The target was a dinitrogenase iron-molybdenum cofactor biosynthesis domain-containing protein from Eubacteriales, possibly a single domain of it: MRIAVPSHNGDIYKSCANSRQFMIFEVEDERVVSIEKRYSFIKKPEAVADLLYEYNVSVLICNDIGSRTRKAIRDHHIELIPGVIGEVNDAVIRYLSGERIGVPEYMYTCFNDEN

The starting design was a 94-residue minibinder: SAEAEFASAIGRDLLRFMTRFMDNSPPYAFGDPPNPGGYTFRKSPNRAEIRRFLAQQGLDASDDDEELFARFMRLFVRFFNEFLEARRAARRLQ

Predicted starting complex, target first:
């Protein structure tokens, strides 16, 4: 499976659709086997979701996510974990350890209506 | 133990450095570019920083840029999984 996180200077970037890059964690047998960076050159909700789908991303961990981006991600059957802040590595470690992360209310909140 | 705590501190420093390094690197920093507009690893200001960091950890730095990055990534993945297992172990005691 692959986990994507919008990333800036080692921290989860505040806006998923406006992120220039994603860190991609490939997981096999409950361990990370590779870590990669992928650029997002087209900052549109549909393009971000298509990019993550093309990279076989099954989980997106993020902070803020607008309603258009939420819909596009969920239409690709990517698990969405929103409202996560802090260091990218810490968030992925907490998720893979079985810790409940994120803020469920972010699934329904419009923080950035233009995304 | 003191040895485990020291190794854990080195691992945390490595994870922090690696993630910040990857985030701040141009598209071409680590191999064949998917996009022709970026910098090569040889021209990246961060190559010297990787060499310095590995040297500070007592690790041999390769003159070959591809091998240098491969060593860096193997350490990143190794320490990531060590912290993951430590987190899992701590949660099992709760």
């Amino acid at each position: 499976m692959r986990i994507a996180v919008p990333s800036h200077n080692g921290d989860i970037y505040k806006s998923c659709a406006n992120s220039r890059q994603f860190m991609i964690f490939e997981v096999e047998d409950e361990r990370v086997v590779s870590i990669e960076k992928r650029y997002s050159f087209i900052k549109k909700p549909e393009a971000v979701a298509d990019l993550l789908y093309e990279y076989n991303v099954s989980v997106l961990i993020c902070n803020d996510i607008g309603s258009r981006t939420r819909k596009a991600i969920r239409d690709h059957h990517i698990e969405l974990i929103p409202g996560v802040i802090g260091e990218v590595n810490d968030a992925v470690i907490r998720y893979l350890s079985g810790e409940r992360i994120g803020v469920p209310e972010y699934m329904y909140t419009c923080f950035n209506d233009e995304n | 133990s003191a040895e485990a705590e020291f190794a854990s501190a080195i691992g945390r420093d490595l994870l922090r450095f690696m993630t910040r390094f990857m985030d701040n690197s141009p598209p071409y920093a680590f191999g064949d570019p998917p996009n022709p507009g970026g910098y090569t690893f040889r021209k990246s200001p961060n190559r010297a920083e990787i060499r310095r960091f590995l040297a500070q950890q007592g690790l041999d730095a390769s003159d070959d840029d591809e091998e240098l990055f491969a060593r860096f990534m193997r350490l990143f993945v190794r320490f990531f999984n060590e912290f993951l297992e430590a987190r899992r172990a701590a949660r099992r005691l709760q």

The site spanned the target's strands around M23, F25 and R31 to Y39, a helix from V88 to S97, and neighboring loops, including H8 to D11. The binder met it with helix 1, the following loop and helix 3. All structures and effects described here come from a prediction model and may not reflect real binding. Each round mutated the best design so far, called the parent.

The first round tried A29T+L59V, at two binder loop positions without steady target contacts. The pair appeared to improve predicted binding and became the parent. Neither new side chain engaged the target. Binder F83 now reached target I93 and other contacts shifted, but these changes did not clearly explain the gain.

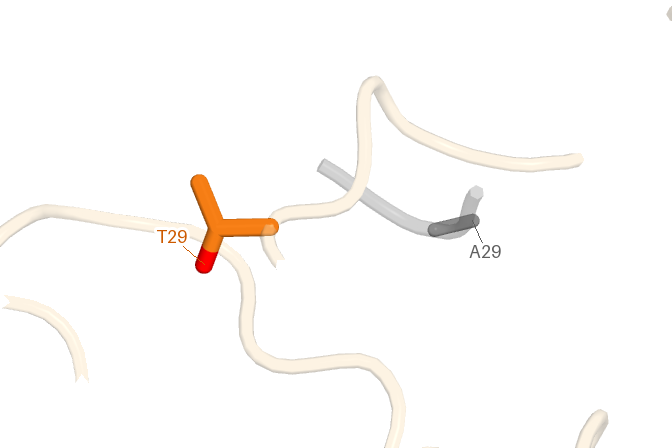
A29T, with the old binder overlaid on the new pose and no target residue near enough to draw; close-ups show old side chains in gray, new ones in orange and target residues in blue. Throughout, dashed lines are the polar contacts of just the one model drawn; the text counts only contacts that most of the models share.

Next came D23Q+N81V. Binder D23 hydrogen-bonded to target S7, Q21 and the backbone of N9 and G10, while binder N81 bonded to the backbone of target V32. In this binder, the pair sharply reduced predicted binding. No reliable pose emerged. Glutamine is longer than aspartate and uncharged, and valine's side chain cannot hydrogen-bond, so either could have undone a polar anchor.

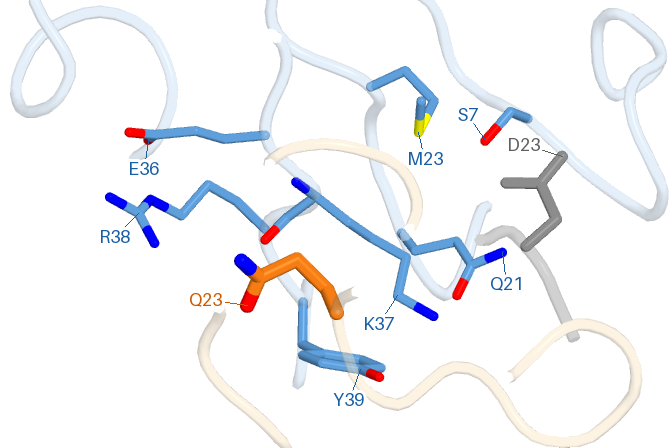
D23Q overlaid on the parent's pose, near target S7, Q21, M23 and E36 to Y39.

F80K+L84M changed helix 3, where F80 lay against target F25, V32, I35, N89, V92 and I93, and L84 against I93, L96 and S97. From what the model said, the pair likely diminished binding greatly. The model could not place this variant with confidence. Burying a charged lysine among nonpolar residues was the probable cost, though L84M was not tested separately.

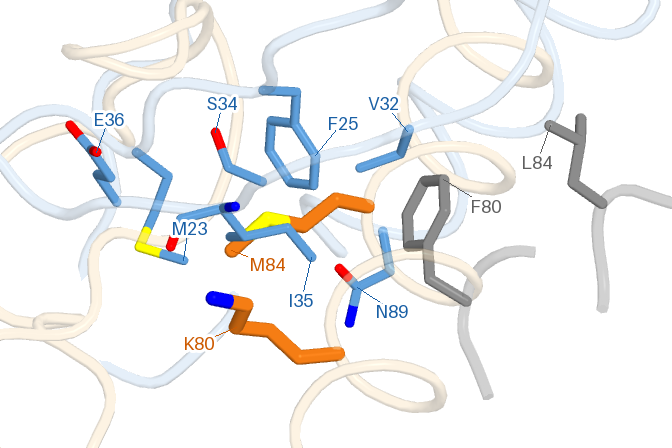
F80K+L84M overlaid on the parent's pose, near target F25, V32, I35 and N89.

T19L replaced a helix 1 threonine that hydrogen-bonded to target N89. It appeared to strengthen predicted binding and was carried forward into the parent. The leucine touched target G10, M23, V88 and N89, and binder M22 regained contact with target M23. Filling this partly nonpolar space was apparently worth more than the hydrogen bond.

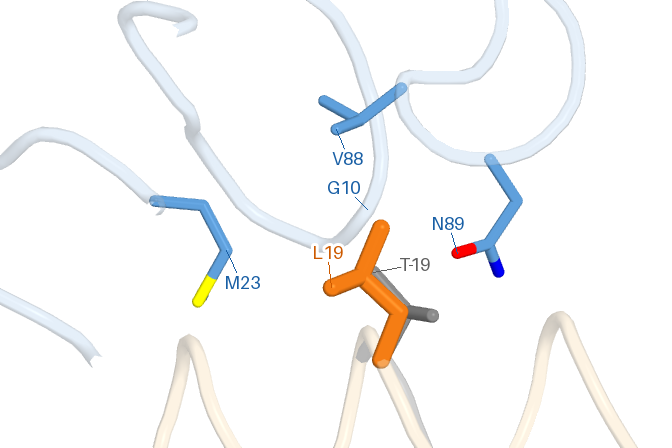
T19L with target G10, M23, V88 and N89.

F80L altered the ring seated between the target's strands and helix. In this binder, it left predicted binding about the same, and the parent was retained. Leucine gave up target I35 and V92 but kept F25, V32, N89 and I93, suggesting that nonpolar bulk mattered more here than aromaticity.

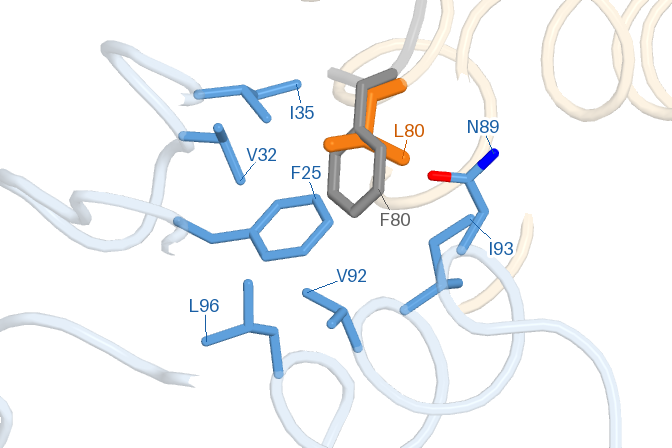
F80L with target F25, V32, I35, N89, V92, I93 and L96.

P27N+G31S changed the binder loop, where P27 rested on target Y39 and G31 had no steady contact. According to the model, the pair likely weakened binding a great deal. N27 bonded to the backbone of target Y39 and S31 grazed V33 and S34, but binder N24 lost its bond to target N9, and binder D23 lost some contacts. Replacing proline and glycine may have reshaped the loop and disturbed the helix before it.

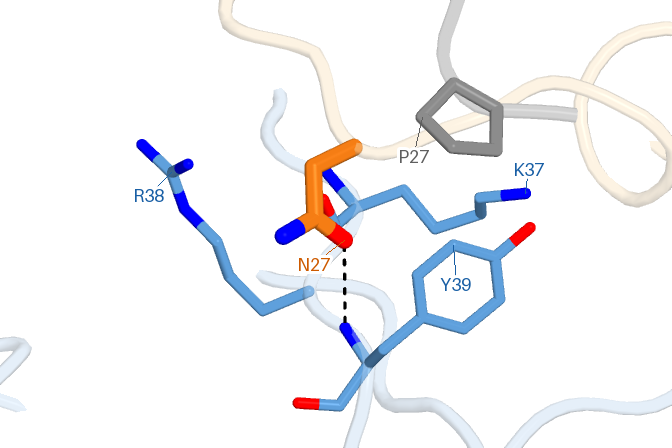
P27N, with the old binder overlaid on the new pose, beside target K37, R38 and Y39.

G31S was then tried alone, at that same noncontacting glycine. It appeared to impair predicted binding, though less than the pair had, implying that P27N had added a cost. The serine touched target S34 and binder Y28 moved against the strand, while binder M22 and S25 lost backbone bonds to target K37 and Y39, respectively. Glycine may have allowed a loop shape that serine disfavors.

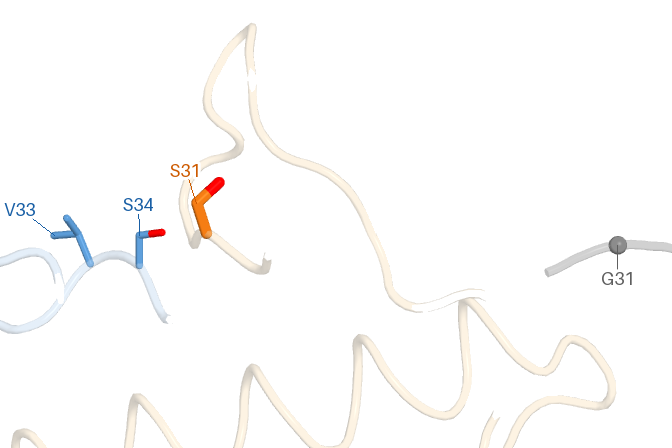
G31S, with the old binder overlaid on the new pose, beside target V33 and S34.

In S8A+V77I, binder S8 had no steady contact, while V77 lay across target V33, S34 and I35. In this binder, the pair lowered predicted binding substantially. A8 stayed clear of the target, I77 kept only I35, and binder D23 lost packing against target S7 and H8. Isoleucine may have fitted the strand poorly, but the two effects could not be separated.

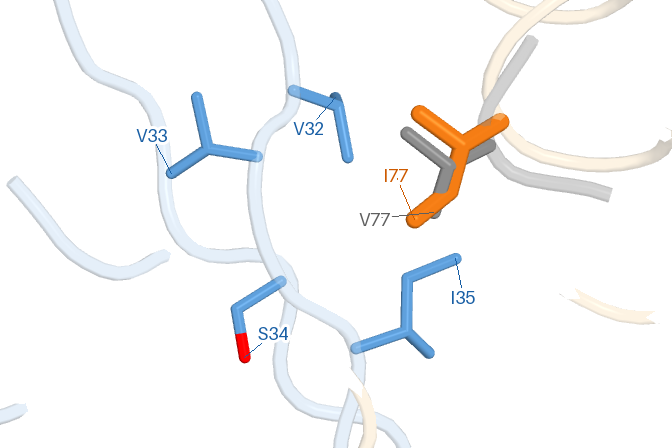
V77I with target V32 to I35.

The next round tried N24H+R88K. Binder N24 bonded to target N9, and binder R88 to the backbone of target E30 and L96. By the model's account, the pair likely diminished binding severely. H24 only brushed target N9 and K37, and K88 traded the backbone bonds for a salt bridge with target E30. Keeping the charge may not have replaced arginine's ability to bridge separate backbone groups, although N24H could also have been responsible.

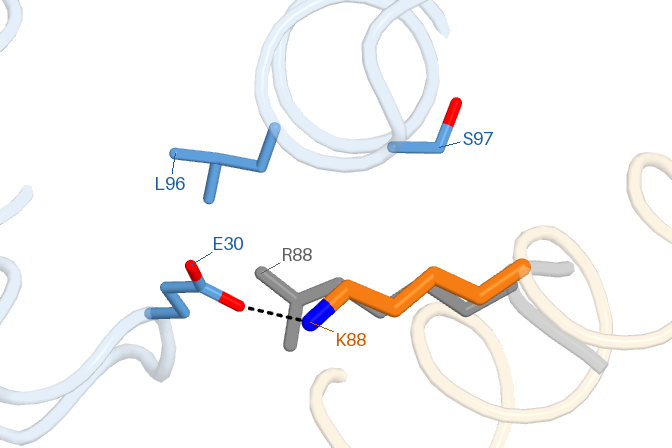
R88K with target E30, L96 and S97.

R87K changed an arginine that touched target I93, R94 and S97 and formed a salt bridge with E99. It appeared to have little effect on predicted binding and was not adopted. Lysine kept only I93 and S97. Losing the salt bridge may have been offset by less repulsion from target R94.

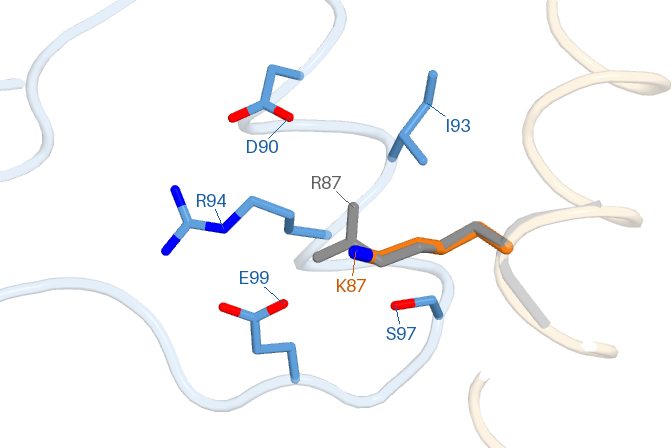
R87K with target D90, I93, R94, S97 and E99.

F80L+N81S revisited the ring among the target's nonpolar residues, along with the asparagine that touched target R31 and bonded to the V32 backbone. In this binder, the pair greatly reduced predicted binding. S81 made no steady contact, and L80 retained only target V32 and I93. Since F80L alone was tolerated, N81S was the likely cause, at least beside leucine; serine was probably too short to reach the strand.

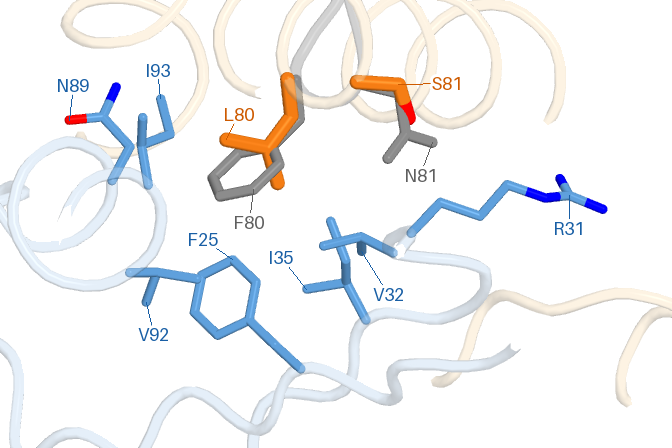
F80L+N81S with target F25, R31, V32, I35 and I93.

In L15A+F76W, binder L15 touched target N89 and bonded to it through the backbone, while binder F76 contacted target I35. From what the model said, the pair likely weakened binding considerably. The pose shifted, A15 lost its contact, and W76 hydrogen-bonded to target N89 and left I35. Shrinking one side chain while enlarging another may have unseated the helices.

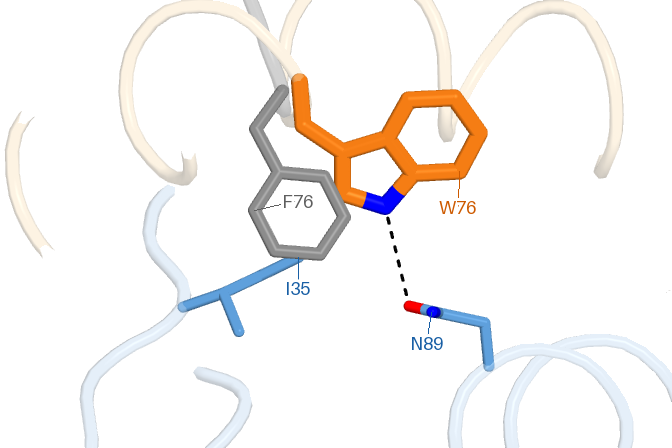
F76W with target I35 and N89.

R20F+R87H replaced two binder arginines: R20 bonded to target N9, and R87 paired with target E99 beside I93, R94 and S97. The pair appeared to impair predicted binding. F20 still touched N9 but could not hydrogen-bond, while H87 touched I93 and bonded to E99. Lost polar contacts were a plausible cause, though R87K had shown that the salt bridge could be spared.

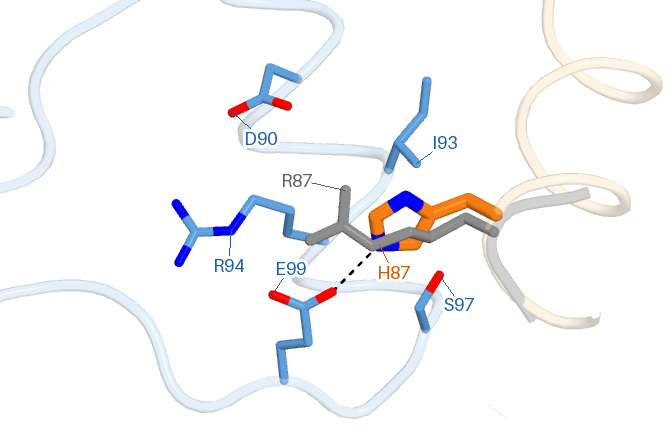
R87H with target D90, I93, R94, S97 and E99.

R16W changed a helix 1 arginine that formed a salt bridge with target E87. In this binder, it reduced predicted binding. Tryptophan still touched and hydrogen-bonded to E87, which suggested that the missing positive charge was the cost.

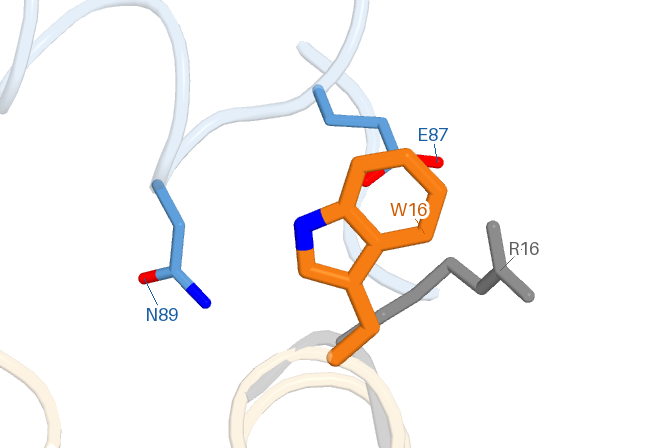
R16W with target E87 and N89.

D23H+M73L altered the aspartate bonded to target S7, Q21, N9 and G10, and the methionine resting on target I35. The model indicated that the pair likely diminished binding. H23 kept bonds to Q21 and the N9 backbone but lost those to S7 and G10, and L73 scarcely reached I35. The ring probably could not reproduce aspartate's bonding pattern, though leucine's shorter reach may have contributed.

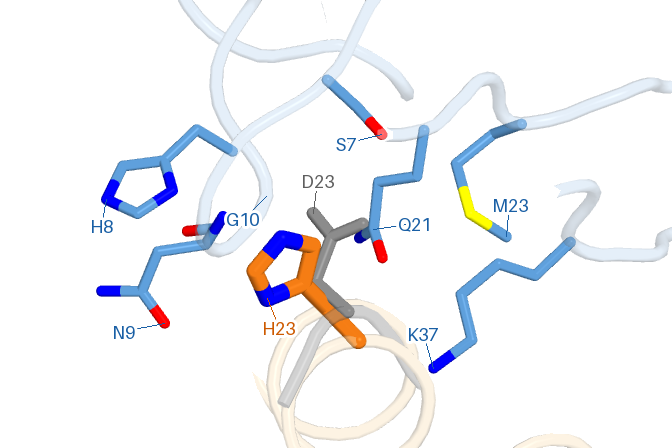
D23H with target S7 to G10, Q21, M23 and K37.

V77S replaced the valine lying across target V33, S34 and I35. It appeared to weaken predicted binding. Serine only skimmed target V32 to S34 and lost I35, so it was probably too small and polar to cover the strand.

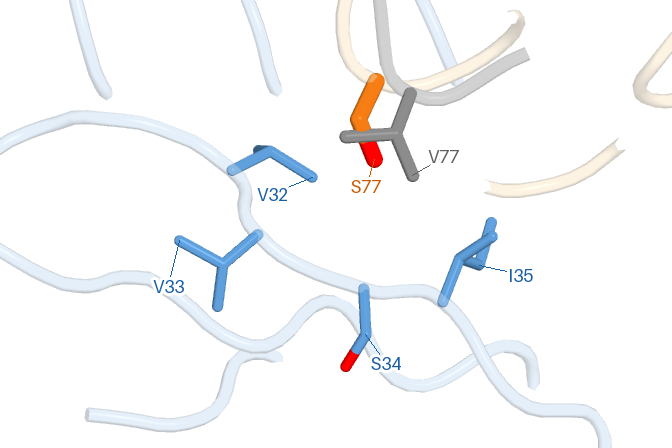
V77S with target V32 to I35.

In L19Y+M22F, binder L19 touched target G10, M23, V88 and N89, while binder M22 touched target M23 and made a backbone bond to K37. In this binder, the pair lowered predicted binding. Y19 bonded to the G10 backbone but left V88 and N89, and F22 moved from M23 to I35 and K37. Two rings may have crowded a space that suited aliphatic side chains.

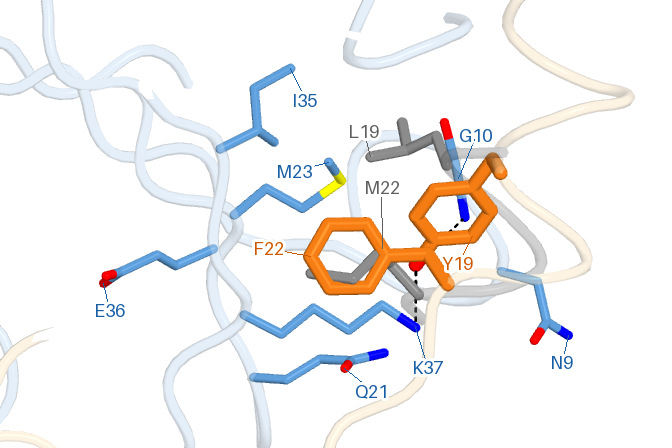
L19Y+M22F with target N9, G10, Q21, M23 and I35 to K37.

L15A+V77I combined changes to the leucine against target N89 and the valine over target V33 to I35. From what the model said, the pair likely diminished binding greatly. The pose shifted: A15 hardly reached N89, I77 touched target V32, S34 and I35, and binder L19 lost target V88 and N89. Both L15A variants had shifted, hinting that L15 helped seat helix 1, but neither mutation was ever tested alone.

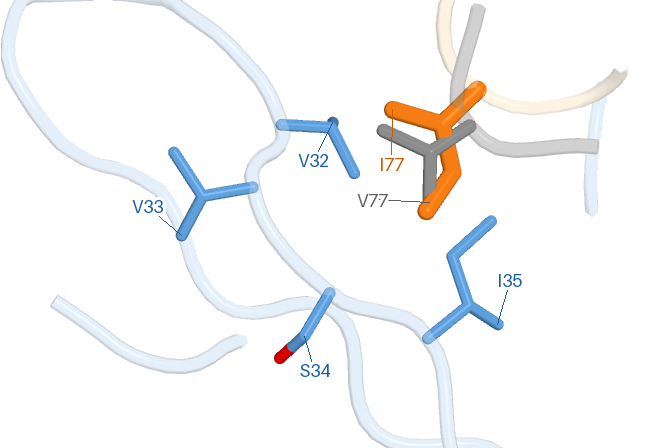
V77I with target V32 to I35.

The best design carried A29T+L59V+T19L. It had a confidently modelled interface and was predicted to bind far better than the start: SAEAEFASAIGRDLLRFMLRFMDNSPPYTFGDPPNPGGYTFRKSPNRAEIRRFLAQQGVDASDDDEELFARFMRLFVRFFNEFLEARRAARRLQ

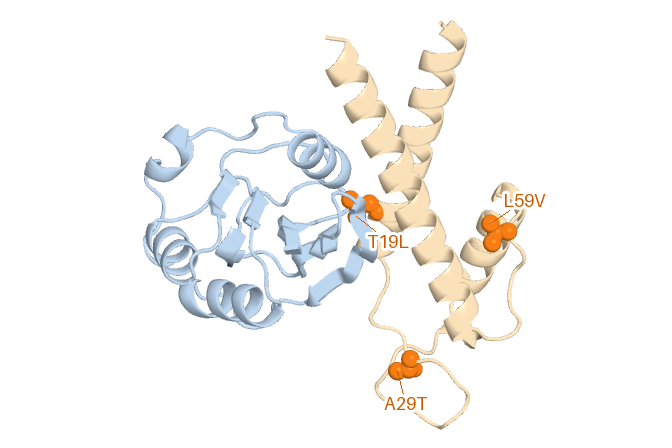
The final complex, with the target in pale blue, the binder in pale orange and side chains that differ from the start as orange spheres.

The predictions favored a nonpolar center on the binder: leucine at 19 against target M23 and V88, phenylalanine or leucine at 80 between the target's strands and helix, and valine at 77 over target V33 to I35. Paired mutations gave less direct support for keeping binder L15, M22, M73, F76 and L84.

Around that center, they favored polar side chains of the right reach and charge: binder R16 at target E87 and, on evidence from pairs, D23 at the target's S7 to G10 segment, R20 and N24 at target N9, and N81 and R88 at the target's backbone. Binder position 87 accepted arginine or lysine. The predictions argued against replacing binder G31 or P27, putting serine at 77, and probably placing a charge at 80 or rings at both 19 and 22. A new hydrogen bond seldom made up for a disturbed fit.